Engineer: The target is a methyltransferase domain-containing protein from Pseudocercospora: MNESTSTQPLTSIELPNDIAKGHQPNQGHARSLQWLIANLAPGSKVYDVGCGTGKPTASTLVDAGMQVTGIENSPVMLAMAREQVPTAAFIDADLRTWEPHPSEEAADCVLAYFSLIADVTQDDIRGFFIRVYRWLKPGGLFVFGTVPLAGNLVPCTWLGRHEVASGLDTHDNLNSINAAGFSVEKHEREIFVPNAVHAGLCGDEDNHPTEHLFIYARRPI

The starting nanobody, numbered sequentially, is: QVQLQESGGGLVQAGGSLRLSCAASGRTSIFDLMGWFRQAPGKEREFVAAVDVSDGSTYYADSVKGRFTISRDNAKNTVFLQMNSLKPEDTAVYYCAGIELDLMLSINRAAYYWGKGTQVTVSS

Modelled complex:
């Protein structure tokens, strides 16, 4: 427990184990995954782009019977993912350039949950939509979760560190996904309020609500 | 603020062993993992091993699996890296890291808090 700051701690606290494992409850993300399970057949081929530790996305989908391949280039995240979700496949690759081998069967679904934000450009985001279209079967599903704040390589502070982030606003996300050839079936916007138990564990935005955008798009038949 | 202090580096012959230690001080409750990275001259810093501070789960790079063991003293926020069967390829500066996973905005992002590093040299 660390109590050195002069700001009023909630107290010096030991976080609950499930929160400390790098998961915070994200109701929008959880609803999106439940929607996916209801809308994908068992055995569906899924790419989880920027899969992190494999939780909650890859673990939830393999438990529901999906064939999941995660793409991640962080060595620590990959090591965690392979240990935590041994029934999924994980590829060490840069999501900005990675593509499945041309001989691979087209996917039923491609997911990117909050993985096209840090260390990417707006052009990387738009290029990603174009690449994903090619990976999917006709009728295949693309789900994109992001923070819809427009900016390109904007300096920011994440977890007390200086980073750069990019994003498109809501309209530009929808238009760019449409321009890549998708039919947007729905999108959901919600305000994500940081959990007070996590105060001090996140960057400068832990005291402010953040908008989350979830877009559900299909490659036409 | 967080500080990490490594110790235990040195010169060792191939096949030998070393034990690295890292003491963390300050606001260490923010860490989800503690671990070790290494950087050889002219190469990028690479992951070696990590331990989850809450449940003790351990993770290793393939290149060290079976030879290196990470452990943690829960009471003192100290991690250890036992390095056995050392090879010349293990020669590097070894950095202790505190690792904070993004719990609020992005599950797929980590922040790293680095020590100053300790030199390990494995002679053939």
């Amino acid at each position: 427990m660390n109590e050195s700051t002069s700001t009023q701690p909630l107290t010096s606290i030991e976080l609950p184990n499930d929160i400390a494992k790098g998961h915070q409850p994200n109701q929008g993300h959880a609803r999106s995954l439940q929607w996916l399970i209801a809308n994908l057949a068992p055995g569906s081929k899924v790419y989880d782009v920027g899969c992190g530790t494999g939780k909650p996305t890859a673990s939830t989908l393999v438990d529901a019977g999906m064939q999941v391949t995660g793409i991640e280039n962080s060595p620590v995240m990959l090591a965690m993912a392979r240990e935590q979700v041994p029934t999924a496949a994980f590829i060490d690759a840069d999501l900005r350039t990675w593509e499945p081998h041309p001989s691979e069967e087209a996917a039923d679904c491609v997911l990117a949950y909050f993985s096209l934000i840090a260390d990417v450009t707006q052009d990387d985001i738009r290029g990603f939509f174009i690449r994903v279209y090619r990976w999917l079967k006709p009728g295949g599903l693309f789900v994109f979760g992001t923070v819809p704040l427009a900016g390109n390589l904007v300096p920011c502070t994440w977890l007390g560190r200086h980073e750069v982030a990019s994003g498109l606003d809501t309209h530009d996300n929808l238009n760019s996904i449409n321009a890549a050839g998708f039919s947007v079936e729905k999108h959901e916007r919600e305000i994500f309020v940081p959990n007070a138990v996590h105060a001090g564990l996140c960057g400068d935005e832990d005291n402010h609500p953040t908008e989350h955008l979830f877009i559900y798009a299909r490659r036409p038949i | 603020q967080v500080q990490l202090q490594e110790s235990g580096g040195g010169l060792v012959q191939a096949g030998g062993s070393l034990r690295l230690s890292c003491a963390a001080s300050g606001r260490t409750s923010i860490f989800d993992l503690m671990g070790w990275f290494r950087q050889a001259p002219g190469k990028e810093r690479e992951f070696v091993a990590a331990v989850d501070v809450s449940d003790g789960s351990t993770y290793y790079a393939d290149s060290v699996k079976g030879r290196f063991t990470i452990s943690r003293d829960n009471a003192k926020n100290t991690v250890f890296l036992q390095m056995n069967s050392l090879k010349p390829e293990d020669t590097a500066v070894y950095y202790c890291a505190g690792i904070e996973l993004d719990l609020m905005l992005s599950i797929n992002r980590a922040a790293y808090y680095w020590g100053k590093g300790t030199q390990v040299t494995v002679s053939s």

How does it sit?

Analyst: Every structure and binding outcome here is computed, and none is measured. The binder's F47, Y59, L101 and Y112 cover the target helix bearing V76, A79 and M80. CDR3 also reaches target F114, and its R109 forms salt bridges with target D119 and E163.

Engineer: What do the replacements S54D, D102G and L103G do?

Analyst: The variant ranks better and becomes the template, the design to beat. In CDR2, D54 turns a faint contact with target K21 into a salt bridge. In CDR3, position 103 gives up target G22, and both glycines skim target W158. Charge pairing or loop flexibility could be responsible.

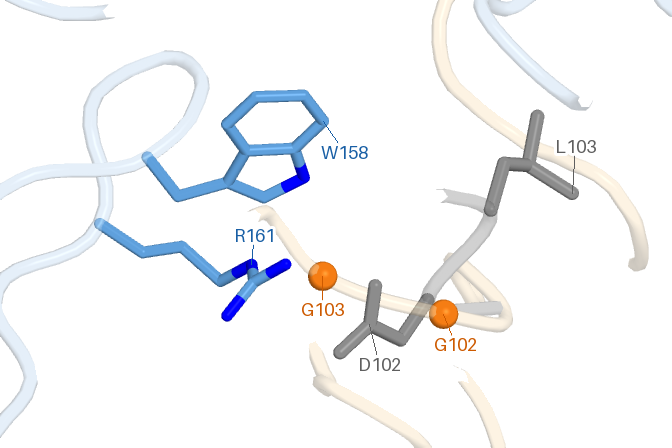
L103G and D102G near target W158 and R161, with old side chains gray, new ones orange and target residues blue. Dashes in these pictures mark polar contacts in a single prediction; only those that persist from model to model count as bonds in the text.

Engineer: And E100P, L105M and Y112T, all in CDR3?

Analyst: That ranks worse. Proline cannot keep E100's hydrogen bond to target W158 or its salt bridge with R161, and threonine loses Y112's contact with target V76. Those losses probably outweigh M105's new packing against target V147 and T210.

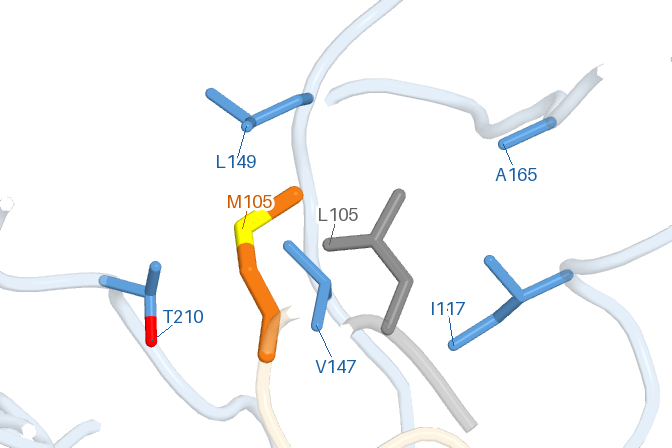
L105M among target I117, V147, L149, A165 and T210.

Engineer: What about M104G with I107S?

Analyst: Binding is predicted to be tighter, so both carry forward. I107 only brushed the target, whereas S107 hydrogen-bonds to the backbone of target Y113 and F114. G104 trades side-chain packing for a backbone hydrogen bond to target W158. The binder resettles, losing N108's bond to target G50 but linking S106 to target A118. A small hydroxyl plausibly suits this exposed backbone, though neither replacement is isolated.

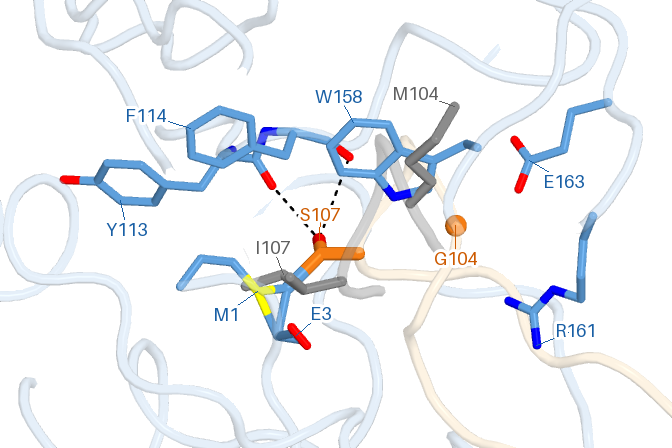
I107S and M104G with target Y113, F114, W158, R161 and E163.

Engineer: How do R27Y and D54L fare?

Analyst: They rank worse. In CDR1, R27 hydrogen-bonds to the backbone of target G200 and L201, while tyrosine finds no lasting partner. Neither residue at 54 holds a contact in this comparison, so the earlier salt bridge looks intermittent. Losing R27's bonds is the more visible cost.

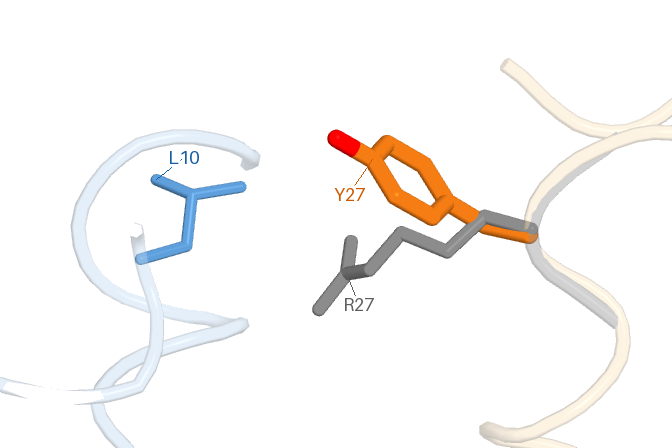
R27Y with target L10, the old binder overlaid on the new pose.

Engineer: Suppose we take L33V and S107F.

Analyst: The pair is predicted to bind more weakly. In CDR1, valine still meets target M80, as leucine does. F107 rests against target I117 but forfeits serine's hydrogen bonds, and the repositioned binder also loses bonds from R27, G104 and S106. The bulky ring is the likelier cause.

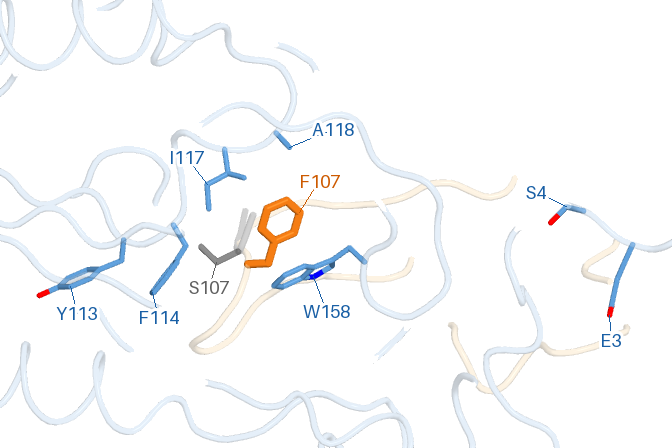
S107F near target Y113, F114, I117, A118 and W158.

Engineer: What does A111D do alone?

Analyst: It ranks better and joins the template. Alanine lies against target R161, while aspartate only grazes it. Nearby, the binder's E100 gains packing with R161, and R109 leaves target A118 and D119 for closer contact with H162 and E163. Negative charge near an arginine may help, but D111 shows no salt bridge, so the benefit could be indirect.

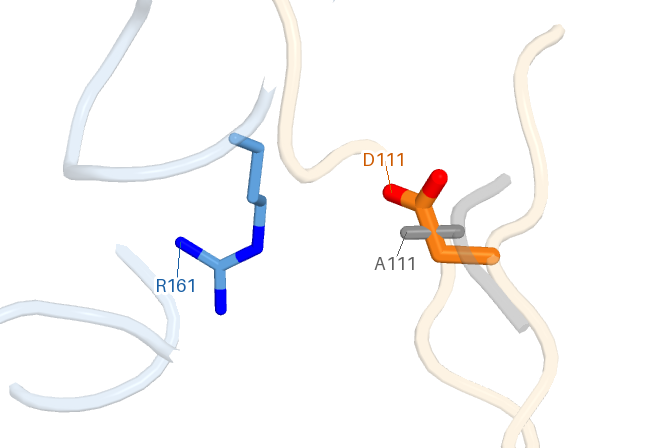
A111D beside target R161.

Engineer: And I30W with L105M?

Analyst: The ranking is about level, so the template stays. W30 reaches target R161 and L201 from a previously idle CDR1 position. M105 preserves leucine's contacts with target I117, W158 and E163 and adds V147. The extra contact brings no evident gain.

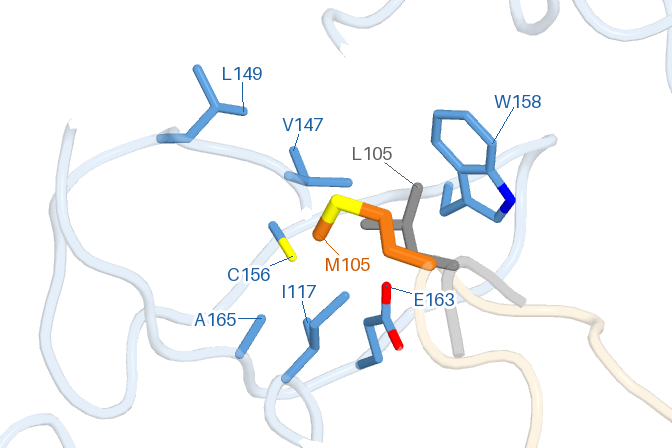
L105M near target I117, V147, W158 and E163.

Engineer: What happens with S107R and R109N?

Analyst: Predicted binding is far weaker. R107 keeps the backbone pairing with target F114 but loses serine's other hydrogen bonds. Neutral N109 loses the salt bridge to target E163 and the bond to H162, and the binder moves. Crowding at 107 and lost charge at 109 may both contribute.

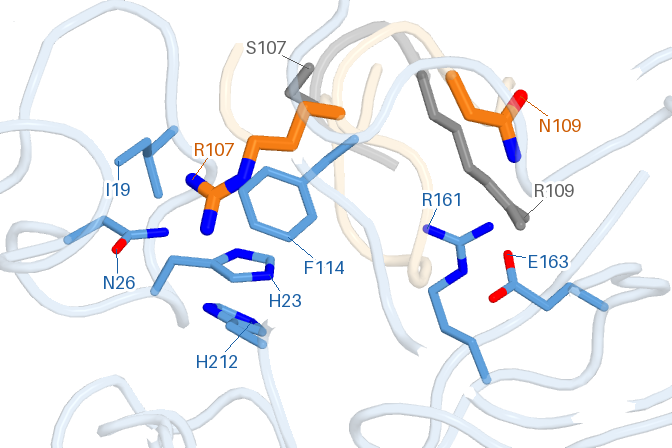
S107R and R109N with target H23, F114, R161 and E163.

Engineer: How about I30Q?

Analyst: It makes little difference and is not kept. Neither side chain engages the target consistently, which suggests a tolerant position.

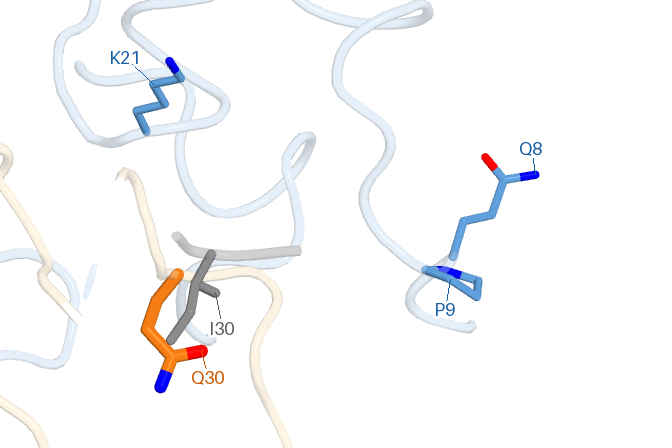
I30Q near target Q8, P9 and K21.

Engineer: And L101Q?

Analyst: This variant ranks far worse. Leucine sits against target M80, and with glutamine no reliable binding arrangement emerges. A polar amide probably fits poorly against this hydrophobic helix face.

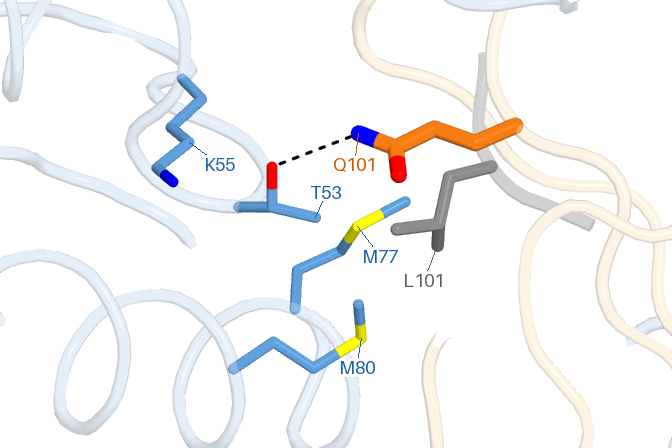
L101Q with target T53, K55, M77 and M80.

Engineer: What does R109K change?

Analyst: Predicted binding is essentially unchanged, and arginine stays. Lysine makes only glancing contacts, without arginine's steady bonds to target H162 and E163. Positive charge near target D119 and E163 may matter more than exact geometry.

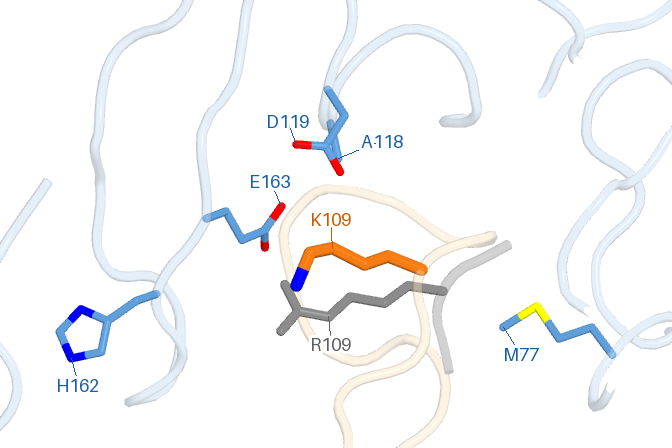
R109K among target M77, A118, D119, H162 and E163.

Engineer: Consider D32G, G103I and Y112A together.

Analyst: They rank far worse, with no dependable placement of the binder. In the template, CDR1's D32 touches target K21, Y112 covers target V76, and G103 skims target W158 and R161. Removing those side chains or adding bulk at 103 could each be costly.

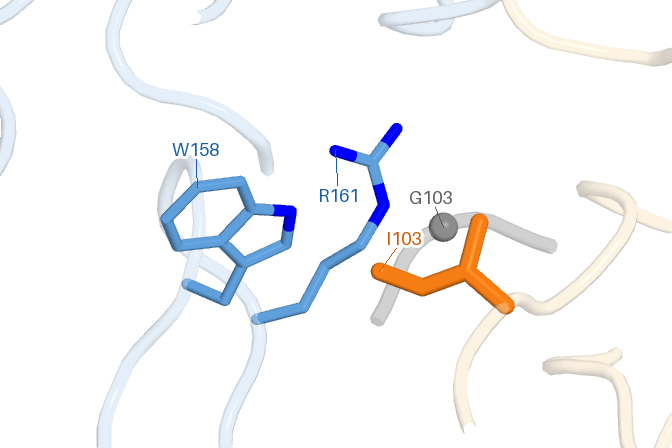
G103I near target W158 and R161, overlaid on the earlier design's pose.

Engineer: What about S29F in CDR1?

Analyst: It ranks about the same and is left out. Serine brushes target K21, whereas phenylalanine leans on target G200. The binder's E100 loses packing with target R161, perhaps offsetting any gain.

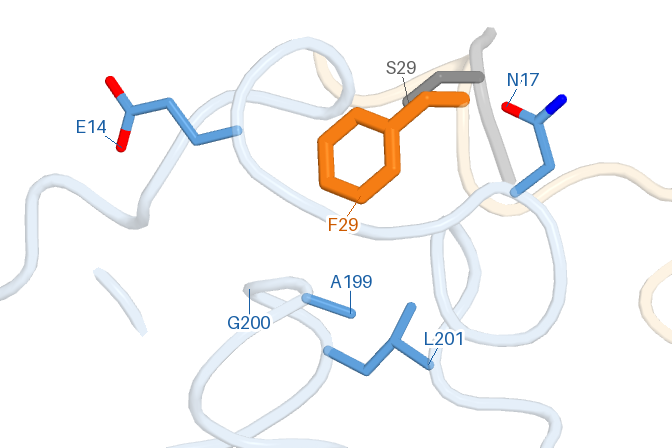
S29F near target A199, G200 and L201.

Engineer: And G104L?

Analyst: Again the ranking hardly moves, so glycine remains. G104 contacts the target only lightly in this template. Leucine meets target R161 and bonds through its backbone to W158, but the binder readjusts and E100 and R109 lose contacts. Position 104 apparently need not be small.

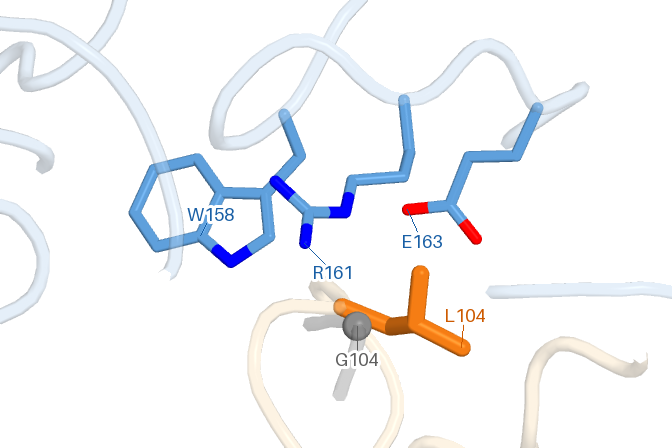
G104L with target W158, R161 and E163.

Engineer: How do Y59F, R109P and Y113R turn out?

Analyst: The variant is predicted to bind far more weakly. F59 retains tyrosine's contacts with target A79, M80 and E83, and binder position 113 loses only a faint touch on target R161. P109 loses arginine's contacts, and the binder shifts, breaking bonds from S106 and S107. Proline, uncharged and rigid, is the likeliest cause.

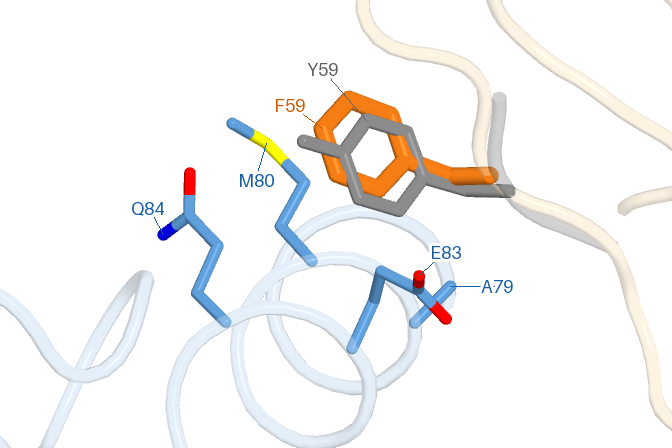
Y59F against target A79, M80, E83 and Q84.

Engineer: Which design is best overall?

Analyst: The one carrying S54D, D102G, L103G, M104G, I107S and A111D. It ranks far better than the start, with a confidently predicted interface: QVQLQESGGGLVQAGGSLRLSCAASGRTSIFDLMGWFRQAPGKEREFVAAVDVDDGSTYYADSVKGRFTISRDNAKNTVFLQMNSLKPEDTAVYYCAGIELGGGLSSNRADYYWGKGTQVTVSS

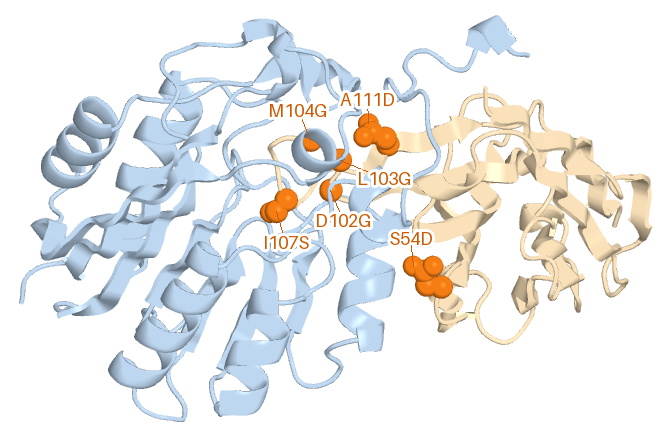
The final complex, with the target pale blue, the binder pale orange and changed side chains as orange spheres.

Engineer: So what does this target want from a binder?

Analyst: The predictions favor hydrophobic cover for the target helix around V76 and M80, supplied by binder L33, F37, F47, Y59, I99, Y112 and especially L101. They favor leucine or methionine at 105 against target I117 and W158, and serines at 106 and 107 bonding to target backbone. Charges are best matched: a positive residue at 109 near target E163, acidic E100 and D111 near target R161, and probably D54 near target K21.

They disfavor a polar replacement at 101 and, on evidence from combined replacements, bulk at 107, a neutral 109 or a smaller 112. Larger side chains at 29, 30 or 104 add contacts without a predicted benefit.